The target is a zinc ribbon domain-containing protein from Raoultibacter timonensis.

Target sequence: MTDLIMCQSCGMPLTDESRGTEADGSPSADYCSFCYQNGSFTQDLTMHEMLEINLQYIDQWNESIDTPMTVDEARAMLETVMPTWKRWQS

Starting antibody, heavy and light variable domains, each numbered sequentially: VH: DVQLVESGGGLVQPGGSRKLSCSASGFPVSKAQMHWVRQAPEKGLEWVAYISFGSDRTYYADTVKGRFTISRDDPKNTLFLQMTSLRSEDTAMYYCVRVLYWSFFITDAFWGQGTTLTVSS VL: DIVMTQATSSVPVTPGESVSISCRSSKSLQNSFGLNSLYWFLQRPGQSPQLLIYRASNRASGVPDRFSGSGSGTAFTLTISRLEAEDVGVYYCMQAKRGQFTFGAGTKLELK

Computed backbone of the complex, before any changes:
Amino acid sequence: MTDLIMCQSCGMPLTDESRGTEADGSPSADYCSFCYQNGSFTQDLTMHEMLEINLQYIDQWNESIDTPMTVDEARAMLETVMPTWKRWQS
Amino acid sequence: DVQLVESGGGLVQPGGSRKLSCSASGFPVSKAQMHWVRQAPEKGLEWVAYISFGSDRTYYADTVKGRFTISRDDPKNTLFLQMTSLRSEDTAMYYCVRVLYWSFFITDAFWGQGTTLTVSS
Amino acid sequence: DIVMTQATSSVPVTPGESVSISCRSSKSLQNSFGLNSLYWFLQRPGQSPQLLIYRASNRASGVPDRFSGSGSGTAFTLTISRLEAEDVGVYYCMQAKRGQFTFGAGTKLELK
């Protein structure tokens, strides 16, 4: 049984289909294909910019999560948790 | 350290009112999804209500809707459950619960020690 | 409404054995990411509940690796390997789909 892993950049669940790729083509352990391909991030973003992207997709998130969130609720949650994700740590 | 301490229980007559408190430390209740869960004597767990992050959005179990109100006082870092029109079936240990998220998903929960409400003539 | 069923109310156990506890839901708990809205709690005698497993198979912080969860959709199992005396108590499954929270009736593990 494989433990659940989430993208350390945007927070989406990592599956065999959603994983990004390292420079040698192997599947990324940490990042999804939206965020990371060929050993590098697809966009040069700040954490705040990625947070705003997550908020733009709030309707899609709300279709899949236990407790649907408003934009303000999601912002408050993401401001708390995103600084702990690998990409956004100094 | 995260702590949740419930208070305000005790003996109340049917039809009466009571306000439960949950004092929190180690995190701001305004930025947490907070719940009340109860357990009648020798029975299982029953979810009662929750209040969302930094907002007034509240949700209630059908068994308490219209009689109970969940709220919080952000400056005091305290969660409340205002109960009215109490019935004998409301007799229970009441727990305050904080849920934690990683991304958009619940990954942990912390419970207080509970406070006992007894509704009896 | 989602009904959570724990068919077994009590299981006599002996320290050192492996024990499995079943939980079923009346509707699928799986979302479009393949994640299941299923949680396991332990309430030891005289204590408040403690989260053991979140999202069907993930151990909460500080939970020993002898606890494991499995299952998907409508059928879920909590397994305790090499049970210790401190593992006795009542085990509850819970679903949290669509902002509603429902517990099963509980399965009590008690020493023989």

The structures and the verdicts on binding below are all computed; they reflect how good each interface is predicted to look, and no experiment stands behind them.

The first design changes two neighbors in CDR-H3, heavy Tyr101Leu/Trp102Ile. Tyr101 lies against the target's Met69 and Met77, while Trp102 covers its Met6, Gln8 and Trp85. The pair is predicted to improve binding, and both changes are carried forward. Leu101 now only grazes Met69 and Val81. Ile102 keeps Met6, and its backbone hydrogen-bonds to Trp85. Nearby, heavy Gln33 gains a hydrogen bond to the target's Thr67, though heavy Arg57 loses one to the backbone of Pro68. Compact aliphatic side chains probably suit this patch, but the contacts alone do not settle why.

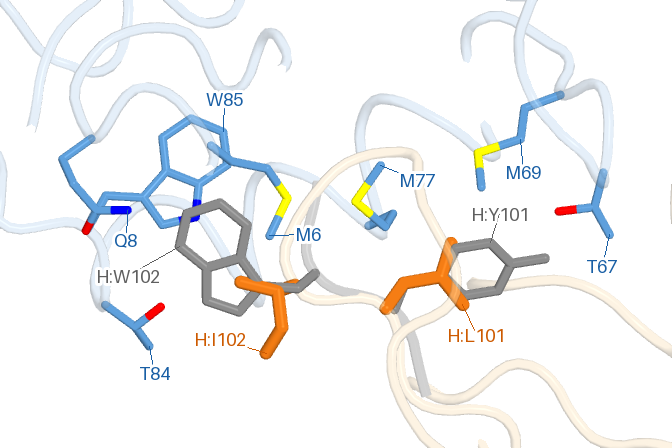
Heavy Tyr101Leu and Trp102Ile beside the target's Met6, Met69, Met77 and Trp85, with old side chains in gray, new ones in orange and target residues in blue. Dashes in these pictures mark polar contacts in a single prediction; the text counts only contacts that most of the models share.

The next design joins heavy Ser52Ala in CDR-H2 to light Arg98Asn in CDR-L3. In the parent, Ser52 rests against the target's Glu73, and Arg98 has only marginal contact with Ile65, Asp66 and Pro68. Together the changes are predicted to improve binding, and the parent now includes them. Ala52 still lies against Glu73, although heavy Arg57 no longer packs there. Asn98 forms a backbone-to-backbone hydrogen bond with Asp66, which may contribute to the gain; the two changes are not separated.

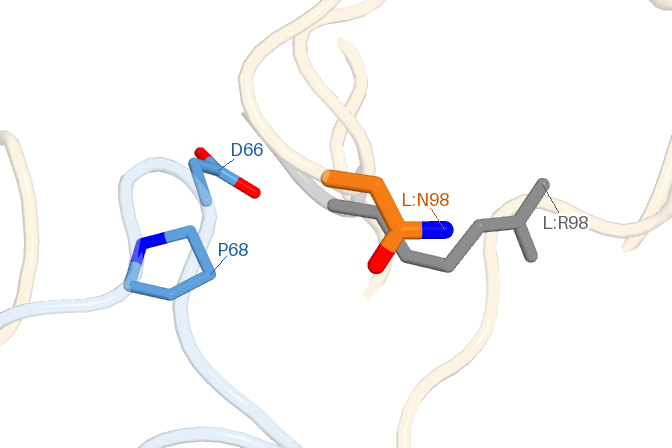
Light Arg98Asn near the target's Asp66 and Pro68.

Heavy Ala52Ser/Ile102Trp takes two positions back to their starting residues while Leu101 stays. Ala52 touches the target's Glu73, and Ile102 bonds to Trp85 through its backbone. This design is predicted to impair binding severely, so the parent stands. The contacts look richer, not poorer: Ser52 hydrogen-bonds to Glu73, and Trp102 again covers Met6, Gln8 and Trp85. Heavy Gln33 and Ser103, however, lose packing on Thr67 and Met6. The bulk of Trp102 may disturb its neighbors, but the pairing leaves that open.

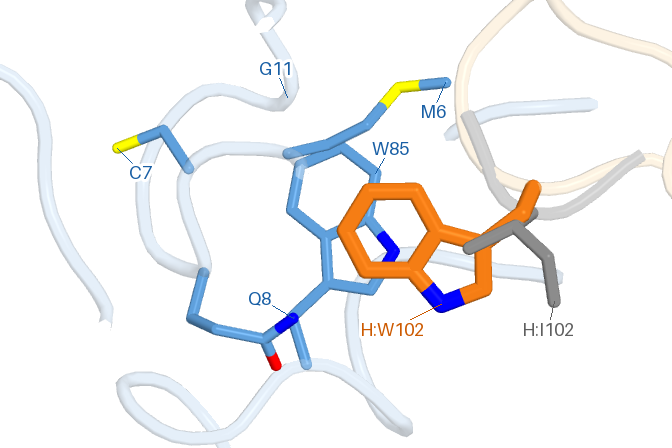
Heavy Ile102Trp among the target's Met6, Gln8, Gly11 and Trp85.

Another design combines heavy Phe105Ile in CDR-H3 with light Ser37Leu in CDR-L1. Phe105 fills a space lined by the target's Met6, Pro13, Trp61 and Ile65; Ser37 hydrogen-bonds to its Asp66. The prediction is a severe loss of binding, and neither change is kept. The model finds no dependable arrangement, so new contacts cannot be read. A plausible reason is that Leu37 has no polar group with which to answer Asp66, though Phe105 is altered too.

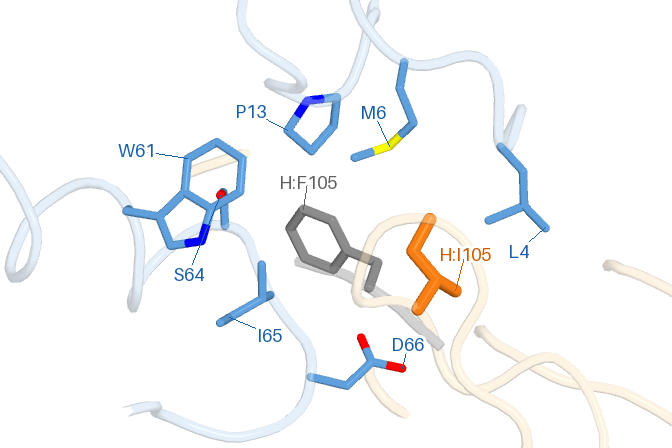
Heavy Phe105Ile facing the target's Met6, Pro13, Trp61 and Ile65.

Three changes come next: heavy Gln33Glu in CDR-H1, heavy Phe53Ile in CDR-H2 and light Gln30Leu in CDR-L1. Gln33 bonds to and packs against the target's Thr67, Phe53 covers Ala76, Met77 and Thr80, and Gln30 has no lasting contact. Predicted binding is essentially unchanged, and the parent is retained. Glu33 now only brushes Thr67, Ile53 keeps just Met77, and Leu30 remains without a partner. The smaller Ile53 probably covers less surface, yet the combination appears tolerable.

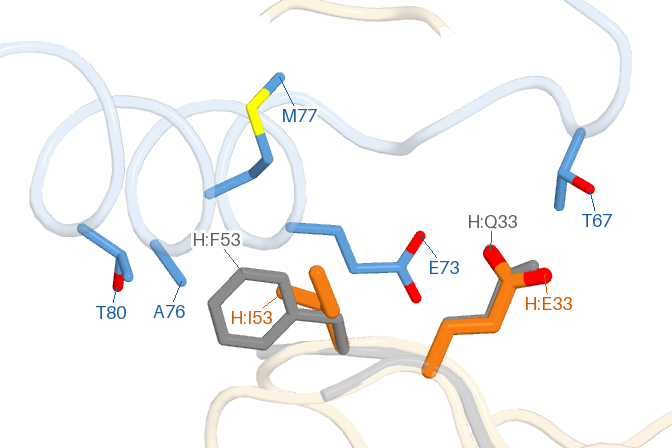
Heavy Gln33Glu and Phe53Ile near the target's Thr67, Ala76, Met77 and Thr80.

A close relative keeps heavy Gln33Glu/Phe53Ile but leaves light Gln30 alone and makes light Gln100Leu in CDR-L3 instead. In the parent, Gln100 has no steady contact with the target. Here binding is predicted to be severely impaired, and the parent remains. No trustworthy interface emerges from the model. Since the same heavy-chain pair is tolerated beside Leu30, suspicion falls on Leu100, although the parent's contacts do not explain its effect.

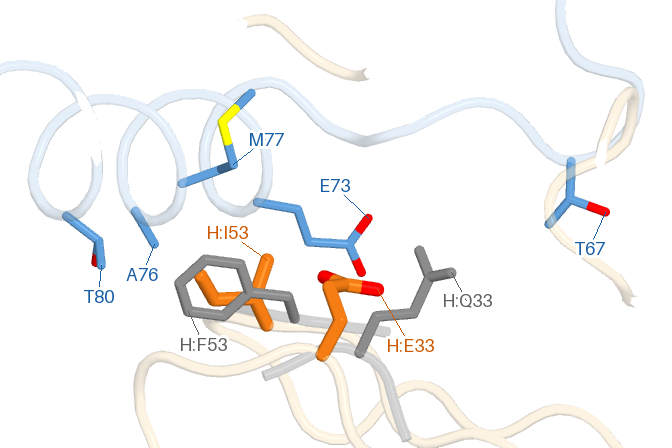
Heavy Gln33Glu and Phe53Ile, here combined with light Gln100Leu, near the target's Thr67, Glu73 and Met77.

Heavy Tyr50Val/Phe104Tyr/Phe105Leu alters one CDR-H2 and two CDR-H3 residues. Tyr50 sits on the target's Thr67; Phe104 is buried among Ile58, Trp61, Ile65, Met69, Ala74, Met77 and Leu78; Phe105 meets Met6, Pro13, Trp61 and Ile65. The design is predicted to impair binding greatly and is set aside. Val50 scarcely reaches Thr67, and Leu105 keeps only Met6 and Trp61. Tyr104 gains a hydrogen bond to Asn54 but gives up Ile58, Ile65 and Leu78. Light Asn31 and Ser32 also lose their hydrogen bonds to Ser64. Adding a polar hydroxyl to a mostly apolar pocket may be part of the cost.

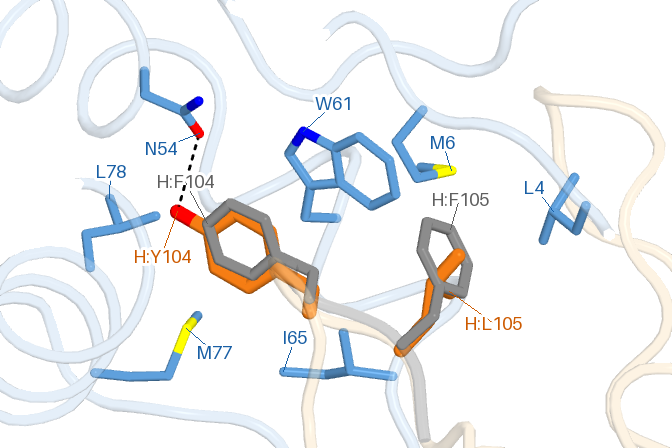
Heavy Phe104Tyr and Phe105Leu around the target's Met6, Asn54, Trp61 and Met77.

Next, heavy Phe105Ser is paired with light Arg59Leu in CDR-L2. Phe105 again faces the target's Met6, Pro13, Trp61 and Ile65, while Arg59 lies along Met1. Predicted binding falls sharply, and the parent is unchanged. The modelled interface is too uncertain to give new contacts. Serine is small and polar, so it probably cannot replace the aromatic surface of Phe105; what Leu59 adds to the loss is unknown.

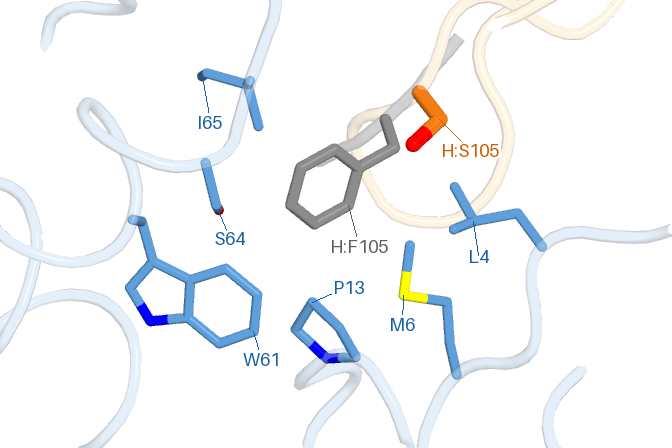
Heavy Phe105Ser facing the target's Met6, Pro13, Trp61 and Ile65.

Heavy Gly54Glu/Phe104Arg and light Gly99Ala change three loops at once. Gly54, in CDR-H2, skims the target's Asp72, Glu73 and Ala76; Phe104 occupies the apolar pocket around Trp61 and Met77; and Gly99, in CDR-L3, shares a backbone-to-backbone hydrogen bond with Asp66. The combination is predicted to impair binding severely, and nothing is carried forward. Again the model commits to no clear interface. A charged arginine is likely to be costly in place of Phe104, but the other two changes may matter as well.

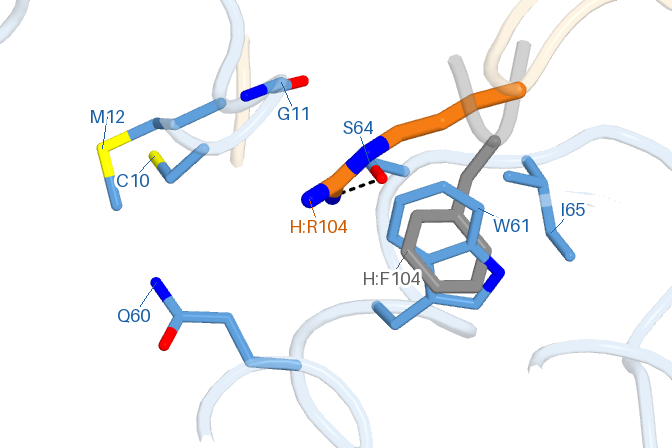
Heavy Phe104Arg near the target's Met12, Trp61, Ser64 and Ile65.

Heavy Phe53Ile/Ile102Trp follows. Phe53 covers the target's Ala76, Met77 and Thr80, and Ile102 offers its backbone to Trp85. Binding is predicted to suffer heavily, so both residues stay as in the parent. The new contacts cannot be assigned with confidence. Ile53 appears in a design predicted to hold its own, whereas Trp102 has now accompanied two severe losses beside Leu101; the larger aromatic may be poorly accommodated there.

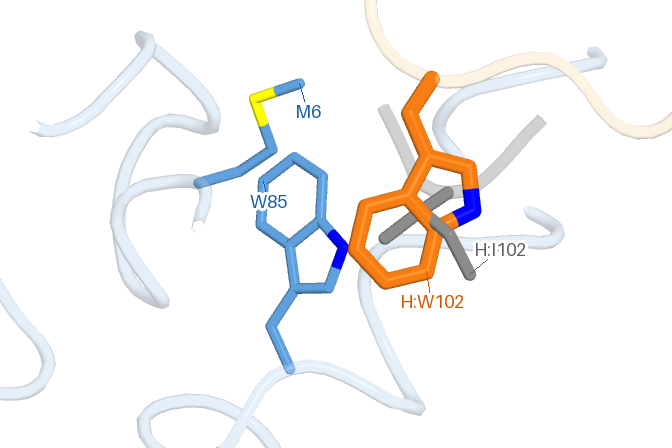
Heavy Ile102Trp, laid onto the earlier design's pose, beside the target's Met6 and Trp85.

On the light chain, Phe33Tyr in CDR-L1 is joined to Arg55Pro in CDR-L2. Phe33 packs against the target's Pro13, Trp61 and Ser64, and Arg55 forms a salt bridge with Asp66. The pair is predicted to impair binding severely, and the parent keeps its place. Although no reliable new interface can be described, proline carries no charge and cannot restore the salt bridge, which probably counts against it. The share due to Tyr33 is unresolved.

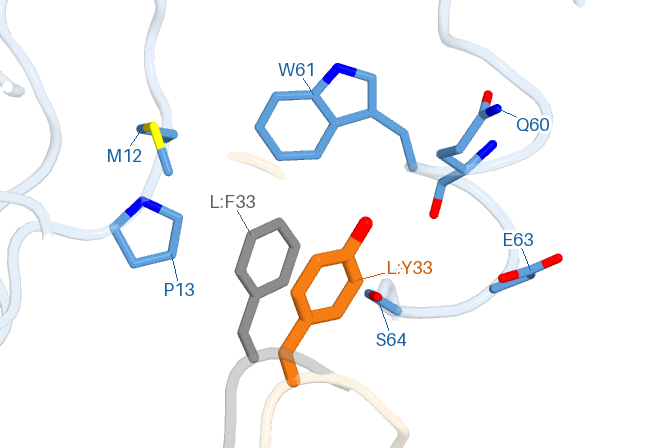
Light Phe33Tyr, laid onto the earlier design's pose, near the target's Met12, Pro13, Trp61 and Ser64.

Light Tyr39Asn/Arg59Phe touches CDR-L1 and CDR-L2. Tyr39 hydrogen-bonds to the target's Asp66, and Arg59 lies against Met1. This too is predicted to weaken binding severely, and the parent is kept. The model leaves the new contacts unclear. Asn39 is still polar but shorter than tyrosine, so it may fall short of Asp66; Phe59 could also contribute.

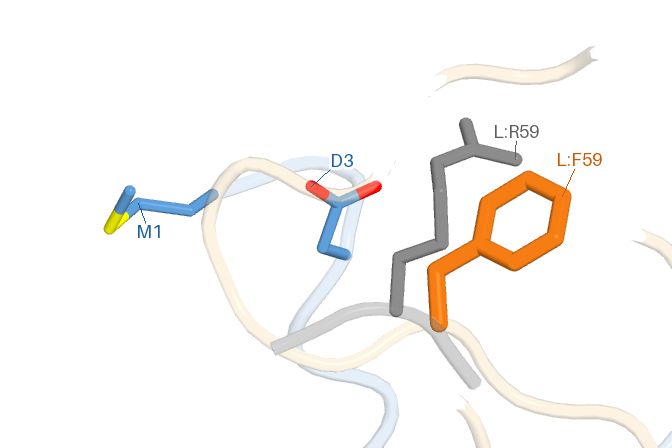
Light Arg59Phe near the target's Met1 and Asp3.

Heavy Ser55Tyr in CDR-H2 is combined with light Leu35Phe in CDR-L1 and light Ala96Ser in CDR-L3. Ser55 hydrogen-bonds to the target's Glu73, Leu35 rests on Leu4 and Pro13, and Ala96 sits against Asp66. The trio is predicted to impair binding severely and is not adopted. No dependable contacts can be listed for it. All three new side chains are larger than the old, so crowding is a reasonable suspicion, without showing where.

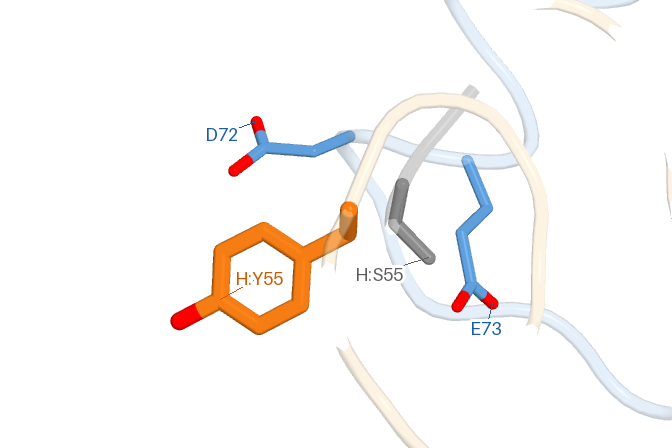
Heavy Ser55Tyr beside the target's Asp72 and Glu73.

Heavy Gln33Glu returns, now with light Ser57Leu in CDR-L2 and light Phe101Trp in CDR-L3. Gln33 bonds to and packs on the target's Thr67, Ser57 just touches Met1 and Thr2, and Phe101 lies against Thr67. The combination is predicted to improve binding, and all three changes enter the parent. Glu33 preserves both contacts with Thr67. Leu57 still makes only light contact with Met1 and Thr2, while Trp101 has no steady target contact. The contacts do not account for the gain, nor show which change brings it.

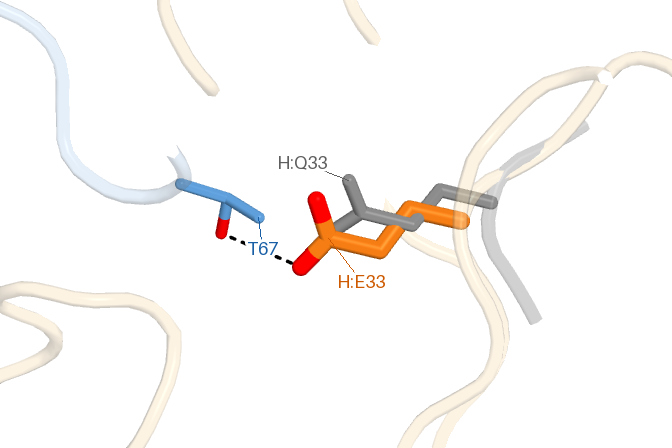
Heavy Gln33Glu beside the target's Thr67.

From this new parent, heavy Ile106Val in CDR-H3 is combined with light Tyr39Ser/Asn58Thr. Ile106 grazes the target's Asp66, Tyr39 hydrogen-bonds to it, and Asn58, in CDR-L2, bonds to the backbone of Leu4. Binding is predicted to be severely impaired, and the parent stays. Val106 now packs on Met6, but Ser39 loses Asp66 and Thr58 merely skims Ile5. Heavy Ser103 also loses its hydrogen bond to the backbone of Gly11. The shorter Ser39 probably cannot span the distance tyrosine does.

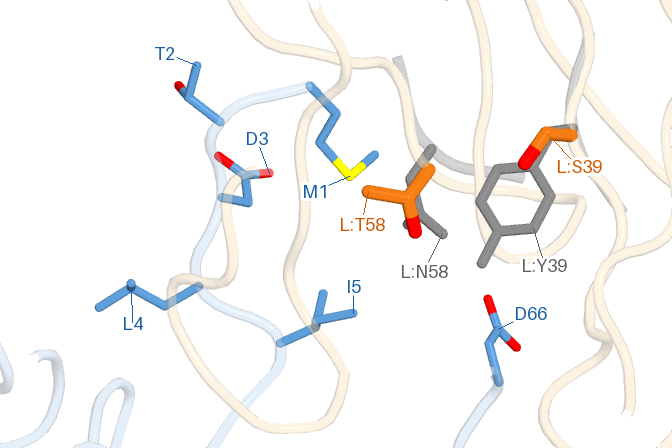
Light Tyr39Ser and Asn58Thr near the target's Leu4, Ile5 and Asp66.

Heavy Phe53Ile/Phe105Leu is then tried with light Ser32Asp in CDR-L1. Phe53 covers the target's Ala76 and Met77, Phe105 contacts Met6, Pro13, Trp61 and Ile65, and Ser32 hydrogen-bonds to Ser64. The result is another severe predicted loss, and the parent is retained. Ile53 holds only Met77, and Leu105 has slight contact with Leu4 and Met6. Asp32 lies close to Glu63, where two negative charges would be expected to repel, one likely contributor among several.

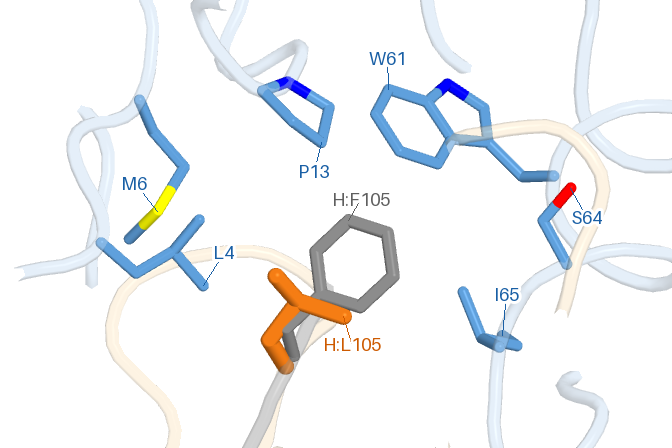
Heavy Phe105Leu facing the target's Leu4, Met6, Pro13 and Trp61.

Light Ser37Lys/Asn58Trp revisits two polar positions. Ser37 hydrogen-bonds to the target's Asp66; Asn58 bonds to the backbone of Leu4 and packs on that residue. The pair is predicted to impair binding, plainly but less drastically than many other designs, and the parent remains. Lys37 bonds to the backbone of Ile65 instead, while Trp58 bonds to the backbone of Thr2 and covers Thr2, Asp3 and Leu4. Light Leu35 loses Leu4. These new contacts apparently do not repay what is lost, though they do not show why.

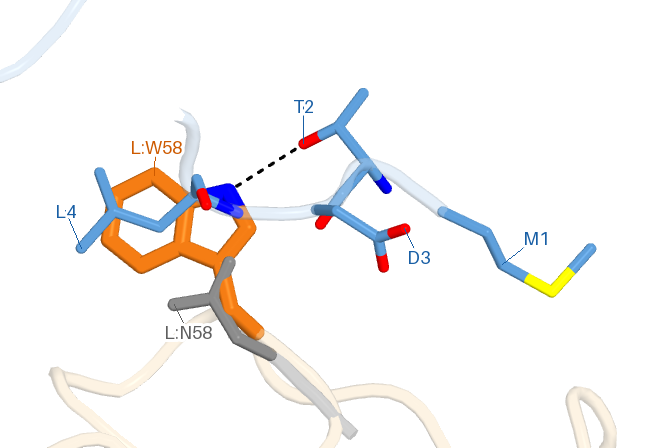
Light Asn58Trp among the target's Met1, Thr2, Asp3 and Leu4.

Heavy Val29Ile/Ala52Phe/Phe53Ile changes CDR-H1 and CDR-H2. Val29 has no steady target contact, Ala52 grazes the target's Glu73, and Phe53 covers Ala76 and Met77. The design is predicted to impair binding severely, leaving the parent as it was. Phe52 spreads over Thr67, Met69 and Glu73, but heavy Glu33 loses both its hydrogen bond and its packing on Thr67. Ile53 retains only Met77, and Ile29 stays idle. The bulky Phe52 may crowd out Glu33.

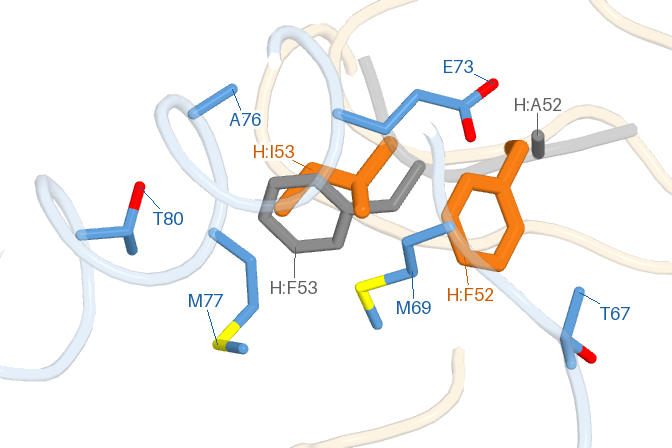
Heavy Ala52Phe and Phe53Ile near the target's Thr67, Met69, Glu73 and Met77.

The best design is therefore the parent carrying heavy Gln33Glu, Ser52Ala, Tyr101Leu and Trp102Ile with light Ser57Leu, Arg98Asn and Phe101Trp. It is predicted to bind far better than the starting antibody, through a confidently modelled interface.

Final heavy and light sequences: VH: DVQLVESGGGLVQPGGSRKLSCSASGFPVSKAEMHWVRQAPEKGLEWVAYIAFGSDRTYYADTVKGRFTISRDDPKNTLFLQMTSLRSEDTAMYYCVRVLLISFFITDAFWGQGTTLTVSS VL: DIVMTQATSSVPVTPGESVSISCRSSKSLQNSFGLNSLYWFLQRPGQSPQLLIYRALNRASGVPDRFSGSGSGTAFTLTISRLEAEDVGVYYCMQAKNGQWTFGAGTKLELK

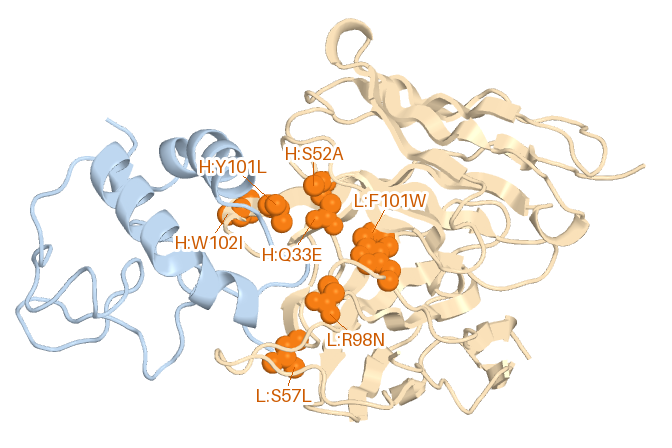
The whole final complex, with the target in pale blue, the antibody in pale orange and the side chains that differ from the start as orange spheres.

For this target, the predictions favor a large aromatic core from CDR-H3. Heavy Phe104 fills the apolar pocket around Trp61, Met69, Met77 and Leu78, and heavy Phe105 covers Met6, Pro13, Trp61 and Ile65. Tyrosine or arginine at 104, and isoleucine, leucine or serine at 105, appear only in designs with severe predicted losses, though always with other changes. Beside this core, Leu101 with Ile102 is favored over the original Tyr101 with Trp102, and restoring Trp102 alone of that pair looks risky.

Around the core, polar partners matter. Asp66 is met by light Ser37, Tyr39 and Arg55, and by the backbone of the CDR-L3 loop; the substitutes tried for those three side chains all accompany predicted losses. Heavy Ser55 and Arg57 serve Glu73, with a small residue favored at heavy 52. Glutamate at heavy 33 can serve Thr67, and light Asn58 suits the backbone of Leu4 better than the threonine or tryptophan tried, again in combination. It seems wise to avoid acidic side chains near Glu63, Asp72 or Glu73, and to leave light Gln100 alone even though it touches nothing on the target. Heavy Phe53 is less clear: isoleucine is tolerated once but never accompanies a gain.